# An antibody interface on a Treponema HPt domain

A helical glutamine is the focus of this site on the histidine-containing phosphotransfer (HPt) domain-containing protein from Treponema, meeting both backbone and side chains of the starting antibody Fv.

Target sequence: MSEIFNKKIALEMVGDDSELLSILVQAFLSVEFSPEKLNELVLSKKNAQAASYVHRVKGAARQLAMEKLAQTGQKLEDVLREKNTGEVQKLQKLIDDFCECYAESLKTIQKEAG

Starting Fv: VH: QVQLQESGPGLVKPSETLSLTCTVSGFTGEYFQDHWVRQAPGKGLEWLGVIFKNGKIEYNTPFTSRLTISVDTSKNQFSLKLSSVTAADTAVYYCARPTKPGRIHWGQGTLVTVSS VL: EIVLTQSPDFQSVTPKEKVTITCRASQSVLKALHWYQQKPDQSPKLLIKHATELMSGIPSRFSGSGSGTDFTLTINSLEAEDAATYYCQQIISFPFTFGQGTKLEIK

Here is the predicted structure of the unmutated complex.
């Protein structure tokens, strides 16, 4: 099963540079993602802002080898930017999946990196 | 002594594929990433992509449809292929390997000219 | 993608003077920023990692400062051998973009 966050894999990607890993973890936490804010942006039809919000989380996840969060974020971002119109009818499910994956990722990174 | 050396054709015709290989010799340390960077004549550095030791690959956005990076561990080589080239792809191409403790080994660079 | 904008693009400098080069990021990169020196016909050379950490073998006249979006490379007393082009690079997120470069020449 793919992992939400694995500190060993994340360290390997940065060549065991623990200072860089700490910077990347700080970058992830500094996004301060809120499911309420994401839903508010979508309900207000601010899809470009919602996509940028998701994009920041996705970018931090890719550097930390959080592959599940990065993948769910990419799918959601593509629909919000109208790049995958075949999945537009599943927007709420994509939002829910992303938010659930974020919550799990946050819990895991705080447990293993904290 | 660790050395990186780029090799491949110095002249490539438009619409064809640019192909380069970086050969790593004298390496005895840990490595975790291999990068390609290019520099058009008189211009700045442009990051092209990275292949990680675990096989993960990341490309710079404009190149995602044209660029392939690969590794051949049995030969201590990693490679770059850039398809459908134009004159805008004329550049010095560098390979680079960051290693511990925070050193980066660079090839000397190879000029590739895209011309008829 | 994160855009790095350096200033100035070019500077002609008298030896022994203090030189300051800036790099501004389009969004925060925290301290995940590197500085490189590239002399004519040579490969880039890492001077400073993580905004402020001077690499082994680099003269102490070089220093880096900054965090977030605004970064500075300083050469306290310029030497003739410092004539080169200097680049910043962010490593907080893919793609690992470079600034456009700052060329220093000796007057």
């Amino acid at each position: 099963m793919s992992e939400i966050f694995n500190k060993k894999i994340a360290l390997e990607m940065v060549g065991d540079d623990s200072e860089l890993l700490s910077i990347l973890v700080q970058a992830f936490l500094s996004v301060e993602f809120s499911p309420e804010k994401l839903n508010e942006l979508v309900l207000s039809k601010k899809n470009a802002q919602a996509a940028s919000y998701v994009h920041r989380v996705k970018g931090a996840a890719r550097q930390l080898a959080m592959e599940k969060l990065a993948q769910t974020g990419q799918k959601l971002e593509d629909v919000l930017r109208e790049k995958n119109t075949g999945e537009v009818q599943k927007l709420q499910k994509l939002i829910d999946d992303f938010c659930e994956c974020y919550a799990e990722s946050l819990k895991t990174i705080q447990k293993e990196a904290g | 002594q660790v050395q990186l050396q780029e090799s491949g054709p110095g002249l490539v015709k438009p619409s064809e594929t640019l192909s380069l290989t970086c050969t790593v010799s004298g390496f005895t340390g840990e490595y975790f990433q291999d990068h390609w960077v290019r520099q058009a004549p008189g211009k700045g550095l442009e990051w092209l992509g990275v292949i990680f030791k675990n096989g993960k690959i990341e490309y710079n956005t404009p190149f995602t449809s044209r660029l392939t990076i690969s590794v051949d561990t049995s030969k201590n080589q990693f490679s770059l292929k850039l398809s459908s080239v134009t004159a805008a792809d004329t550049a010095v191409y560098y390979c680079a390997r960051p290693t511990k403790p925070g050193r980066i080994h660079w090839g000397q660079g190879t000029l590739v000219t895209v011309s008829s | 993608e994160i855009v790095l904008t350096q200033s100035p693009d070019f500077q002609s400098v008298t030896p022994k003077e203090k030189v300051t080069i800036t790099c501004r990021a389009s969004q925060s990169v925290l301290k995940a920023l590197h500085w490189y020196q590239q002399k004519p016909d040579q490969s880039p050379k890492l001077l400073i990692k993580h905004a402020t950490e001077l690499m082994s073998g680099i003269p102490s006249r070089f220093s880096g400062s900054g965090s977030g979006t605004d970064f500075t490379l300083t050469i306290n007393s310029l030497e003739a051998e410092d004539a080169a082009t200097y680049y910043c690079q962010q490593i907080i997120s893919f793609p690992f973009t470079f600034g456009q470069g700052t060329k220093l020449e000796i007057k």

All structures, and all judgments of whether a mutation strengthens, weakens or preserves binding, are computed rather than measured. Antibody residues are marked HC (heavy chain) or LC (light chain), and numbering runs sequentially along each chain. Each step mutates the incumbent, the best design so far.

## The LC loops and the HC contacts near target Gly15

Step 1 combines LC K31I and LC I91H, and the variant is predicted to be a far worse binder than the incumbent. LC Lys31 originally grazes target Ile23, while LC Ile91 rests against target Leu20 and hydrogen-bonds through its backbone to target Gln63. The variant cannot be placed reliably on the target, and neither mutation can be blamed alone.

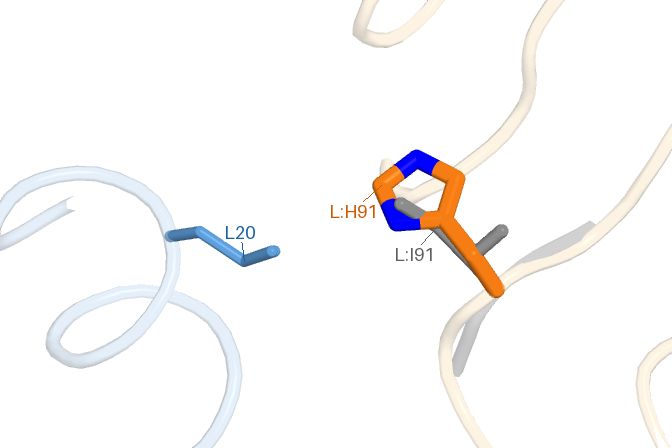
LC I91H beside target Leu20, with the old side chain gray, the new one orange and target residues blue. These views use one predicted model apiece and draw its polar contacts as dashes; some don't hold up in repeat predictions, and the text doesn't count them.

With HC Q33S and LC I91T in step 2, modelled binding is about as strong as in the incumbent, which stays. HC Ser33 loses the hydrogen bond to the target Met13 backbone. LC Thr91 gives up target Leu20 but keeps its backbone bond to Gln63, so both lost contacts appear dispensable.

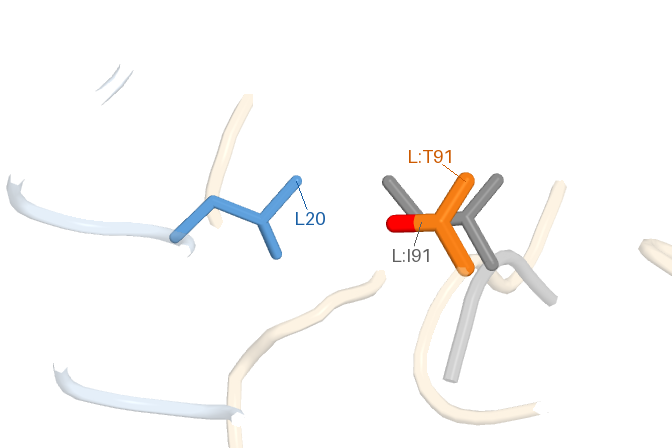
LC I91T beside target Leu20.

In step 3, HC K100S is expected to make binding neither stronger nor weaker, and is not adopted. The lysine lies against target Gly15 and Asp16, forming a salt bridge with the latter, whereas serine only brushes them. The charge pair probably contributes little.

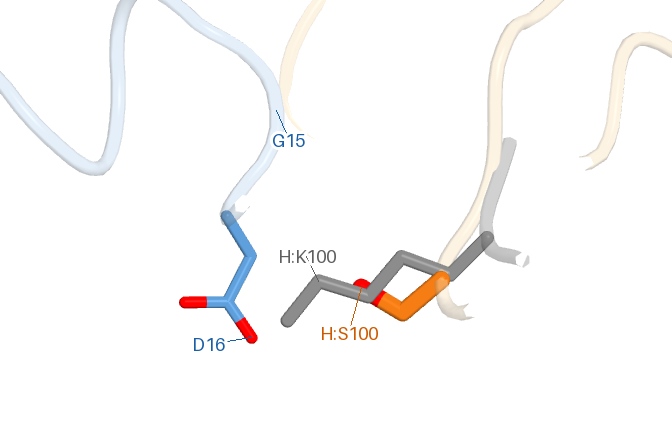
HC K100S beside target Gly15 and Asp16.

Step 4 pairs HC F52I with LC F96I, giving a worse predicted binder. HC Ile52 keeps target Met13 and adds Glu12, but LC Ile96 loses the ring's contact with target Gln63. Although HC Gln33 gains contacts, the salt bridge from HC Glu58 to target Arg62 disappears, as does LC packing on target Gln26 and Ala27. Either mutation may have shifted the fit.

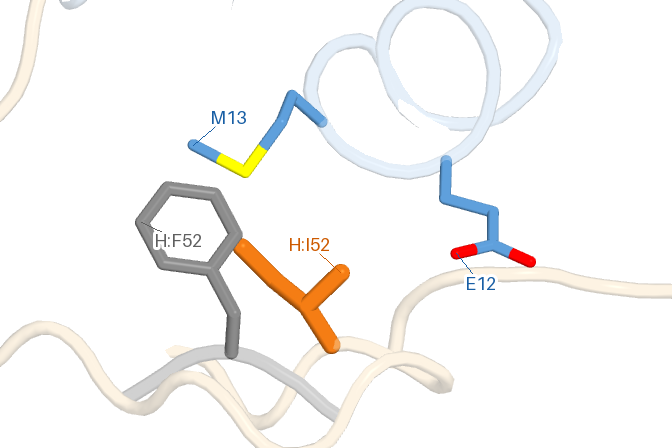
HC F52I beside target Glu12 and Met13.

With HC F32N and HC K100N in step 5, computed binding is weaker than in the incumbent. Packing along target Val14 to Asp16 and the Asp16 salt bridge give way to hydrogen bonds with the target backbone at Glu12, Met13 and Gly15. Since serine is tolerated at HC 100, the lost ring is the likelier cause, though it is not tested alone.

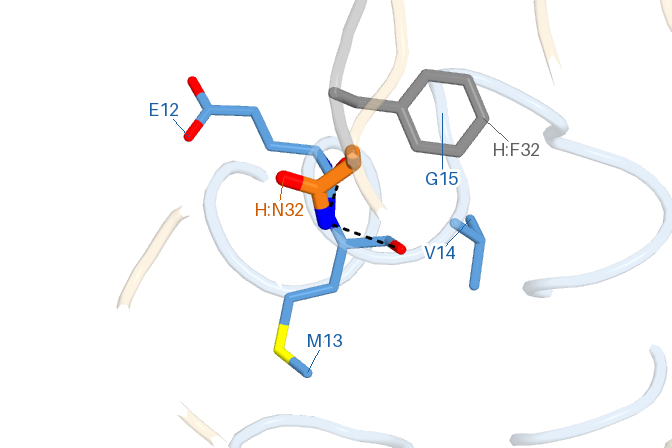
HC F32N beside target Glu12, Met13, Val14 and Gly15.

## CDR-L3 around target Gln63

In step 6, LC I92L with LC F94H is expected to weaken binding. LC Leu92 retains target Ala27 and the backbone bond to Gln63 but loses Leu24, and HC Phe32 slips off target Gly15. LC His94 adds a hydrogen bond to target Gln63, apparently too little to offset the altered packing.

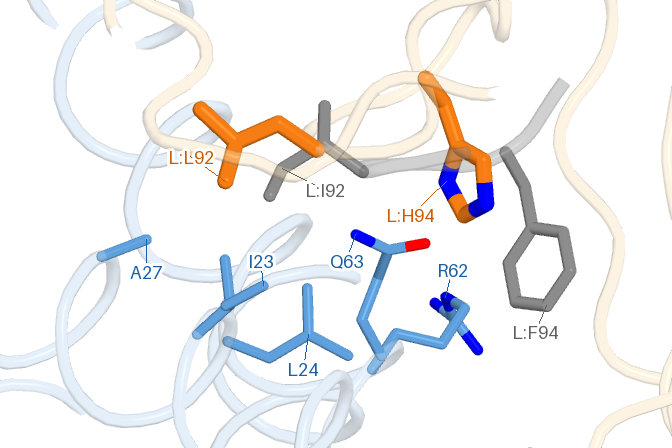
LC I92L and LC F94H among target Ile23, Leu24, Ala27, Arg62 and Gln63.

The LC F96Q variant of step 7 is a far worse binder in the prediction. Phenylalanine lies against target Gln63, whereas glutamine yields no dependable model of the complex. A flexible polar chain probably cannot replace the ring's broad, rigid surface, a reading consistent with step 4.

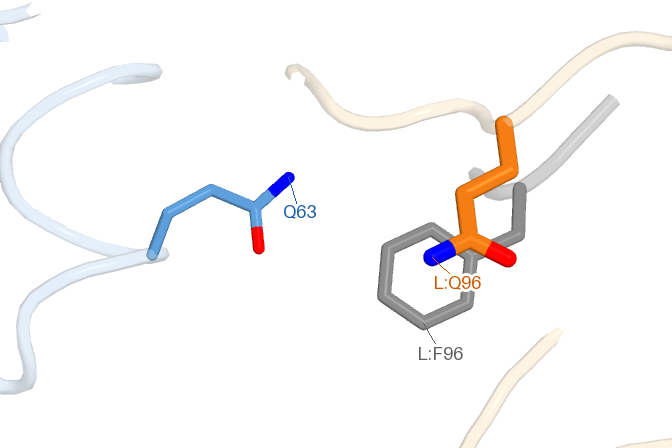
LC F96Q beside target Gln63.

With LC I92W in step 8, the modelled association is far weaker. Isoleucine fits against target Leu24 and Ala27 while its backbone bonds to Gln63. The variant has no reliable placement, perhaps because the bulky indole cannot fit against this helix.

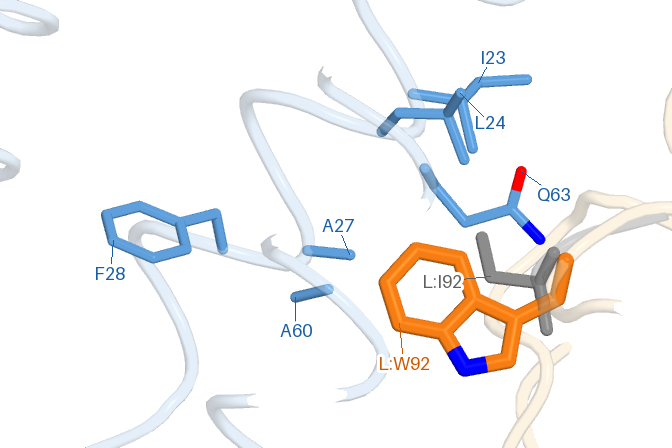
LC I92W among target Ile23, Leu24, Ala27, Phe28, Ala60 and Gln63.

In step 9, there is reason to expect that LC S93E strengthens binding, and the variant becomes the incumbent. Serine and glutamate both merely skim target Gln63, and elsewhere HC Glu30 approaches the like-charged target Glu12. These contacts do not explain the gain.

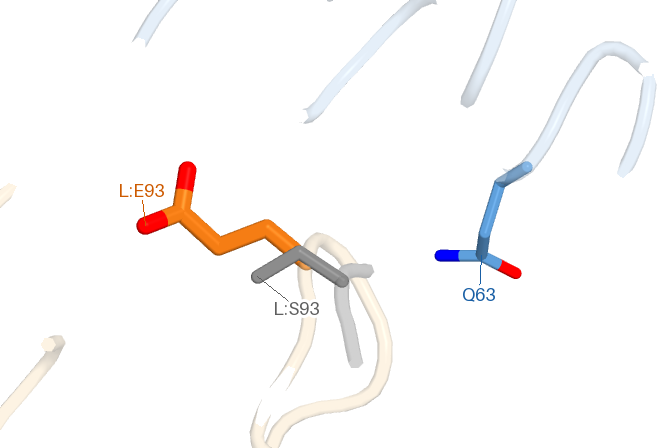
LC S93E beside target Gln63.

## The target's acidic loop and adjoining helix

Step 10 introduces HC K100Y, giving a worse predicted binder than the new incumbent. Tyrosine still leans on target Asp16 but cannot form the salt bridge. Because serine loses that bridge without penalty, the ring's bulk is the more plausible problem.

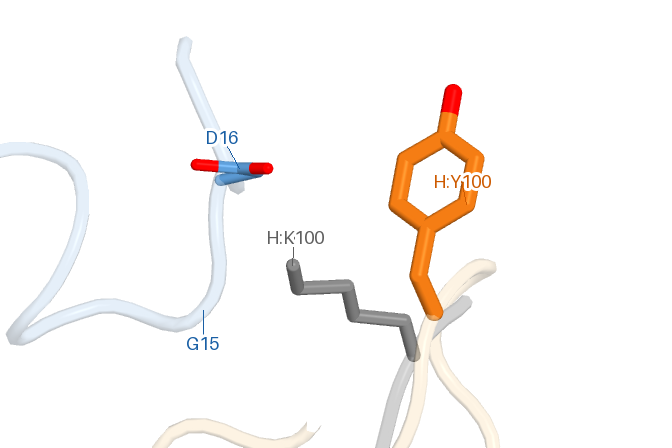
HC K100Y beside target Gly15 and Asp16.

With LC L30S in step 11, computed binding is weaker. Leucine spans target Ile23, Gln26 and Ala27, whereas serine scarcely reaches Ile23, and HC Lys100 also loses its hold on target Asp16. This largely nonpolar helix face seems to need a larger hydrophobic partner.

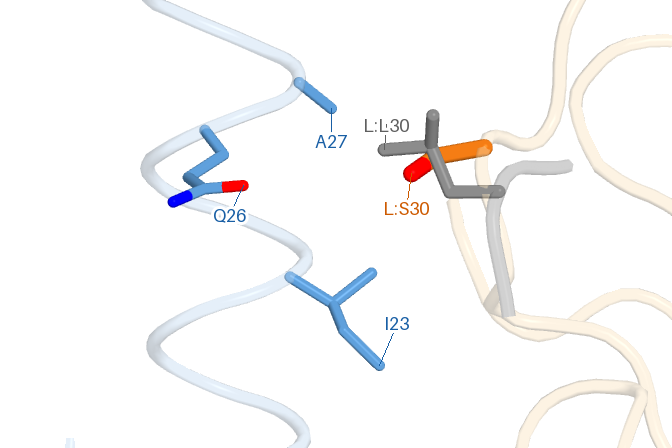
LC L30S beside target Ile23, Gln26 and Ala27.

In step 12, HC K100E is expected to leave binding about unchanged, so lysine stays. Glutamate makes no lasting contact in place of the bridge to target Asp16, while HC Pro101 settles against target Asp17. Tolerance of a reversed charge again suggests that the bridge is optional.

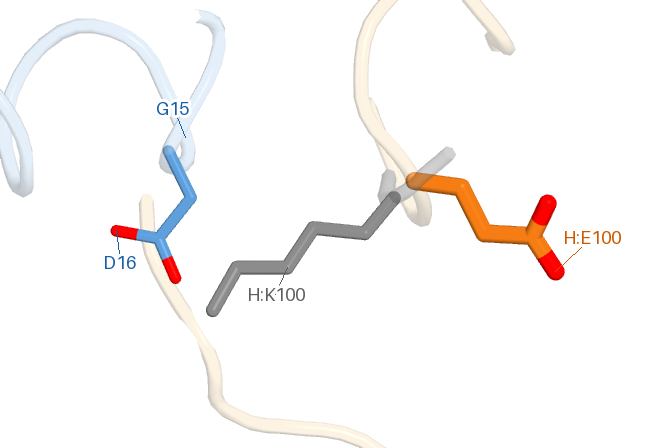
HC K100E beside target Gly15 and Asp16.

Step 13 combines HC F32E and LC I91V, and the variant is modelled as a worse binder. LC Val91 preserves the contacts with target Leu20 and Gln63. HC Glu32 still meets target Gly15 but brings negative charge near Asp16. Repulsion is a plausible cause, although the mutations are not separated.

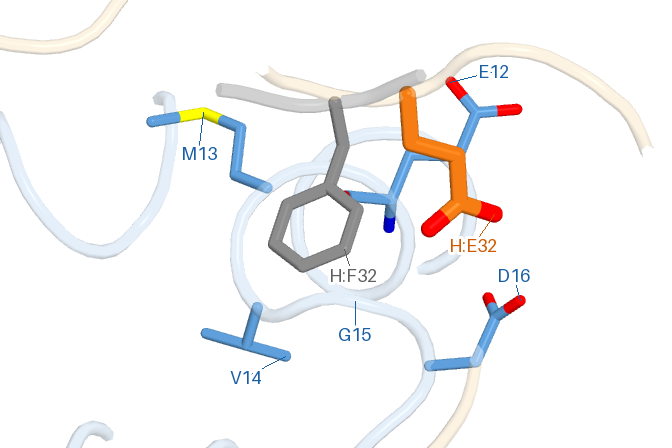
HC F32E beside target Glu12 through Asp16.

## CDR-H2 and its HC neighbours

With HC K53S and HC T99S in step 14, predicted binding is stronger, and both are carried forward. HC 53 trades a faint contact with target Glu12 for one with Met13, and HC 99, previously unengaged, just reaches target Gly15. Nearby, the backbones of HC Glu30 and Tyr31 gain hydrogen bonds to target Glu12, and HC Tyr31 meets target Ile9. HC Glu30 escapes its like-charge contacts, while HC Phe32 leaves target Gly15. The pair may act indirectly, by letting CDR-H1 resettle.

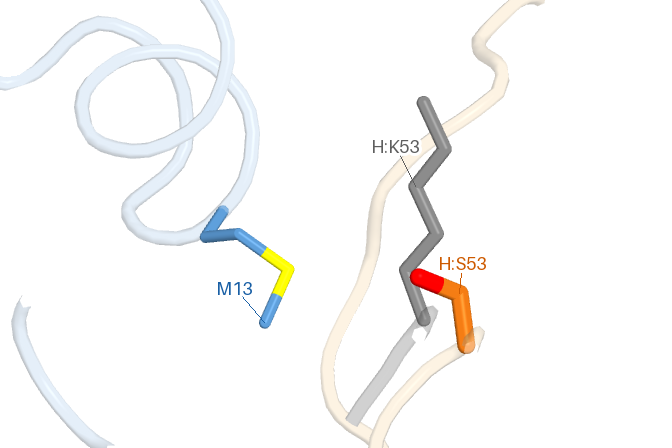
HC K53S beside target Met13, with the old binder laid onto the new pose.

In step 15, HC K56D is expected to strengthen binding, and it joins the incumbent. The lysine by now only rests against target Arg62. Aspartate keeps that contact, adds a salt bridge to the arginine and hydrogen-bonds to target Gln71, so complementary charge is the likely explanation.

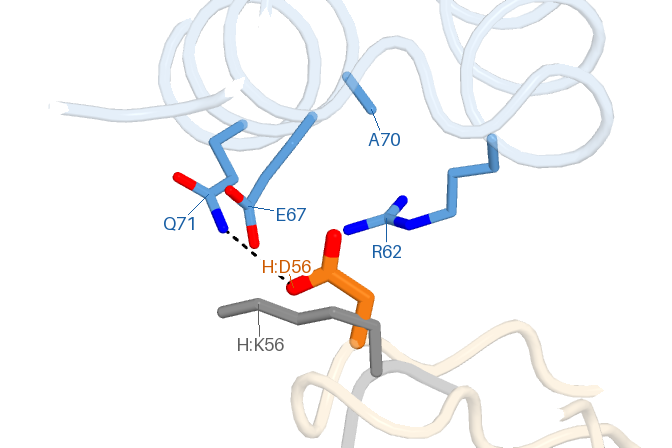
HC K56D among target Arg62, Glu67, Ala70 and Gln71.

The HC Q33N variant of step 16 is predicted to be about as good a binder as the incumbent, and is not adopted. The shorter amide keeps the hydrogen bond to the target Met13 backbone and adds packing there, while HC Lys100 settles against target Gly15, all without evident benefit.

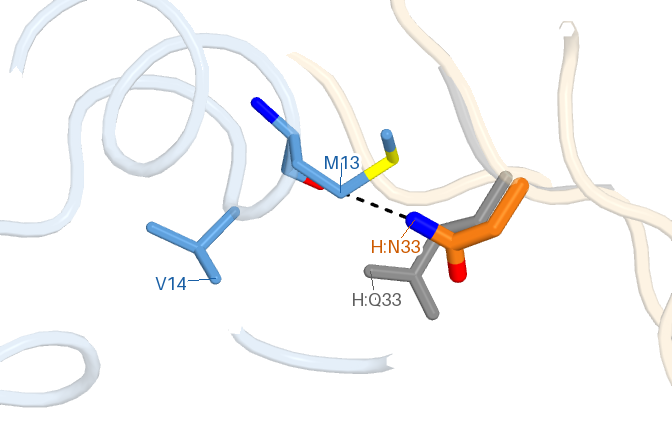
HC Q33N beside target Met13 and Val14.

## The interface as a whole

The best design, from step 15, carries LC S93E with HC K53S, T99S and K56D. It is predicted to bind far better than the start, and its interface is modelled with confidence.

Final Fv: VH: QVQLQESGPGLVKPSETLSLTCTVSGFTGEYFQDHWVRQAPGKGLEWLGVIFSNGDIEYNTPFTSRLTISVDTSKNQFSLKLSSVTAADTAVYYCARPSKPGRIHWGQGTLVTVSS VL: EIVLTQSPDFQSVTPKEKVTITCRASQSVLKALHWYQQKPDQSPKLLIKHATELMSGIPSRFSGSGSGTDFTLTINSLEAEDAATYYCQQIIEFPFTFGQGTKLEIK

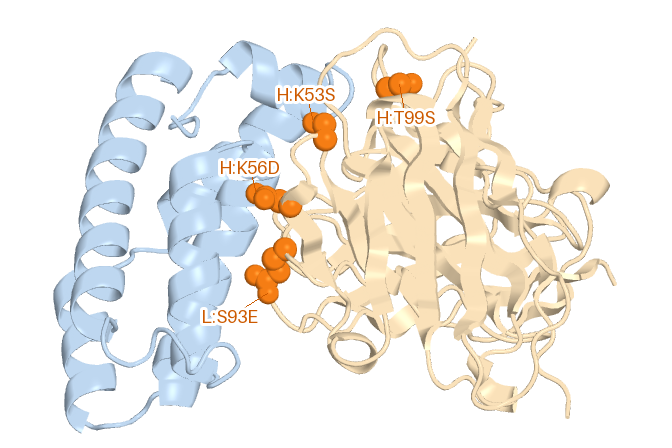
The final complex, with the target pale blue, the binder pale orange and side chains that differ from the start as orange spheres.

The predictions favor a hydrophobic LC core around target Gln63, which the backbones of LC 91 and 92 hold by hydrogen bonds. They prefer phenylalanine at LC 96, and perhaps LC 94, with isoleucine at LC 92 and leucine at LC 30 against the helix bearing target Ala27.

Around this core, they favor acids facing the target's basic residues. HC Asp56 pairs with target Arg62, and HC Glu58 with target Lys58 and Arg62. In the final model LC Glu93 also bridges to target Arg56, a possible reason for its earlier benefit. Serines at HC 53 and 99 are favored as a pair, while HC 33 and 100 accept several polar side chains.

The predictions argue against bulky rings at LC 92 or HC 100, and against polar replacements at LC 30 or 96. Less certainly, because the evidence comes from paired mutations, they also disfavor histidine at LC 91 and removal of the rings at HC 32 and 52.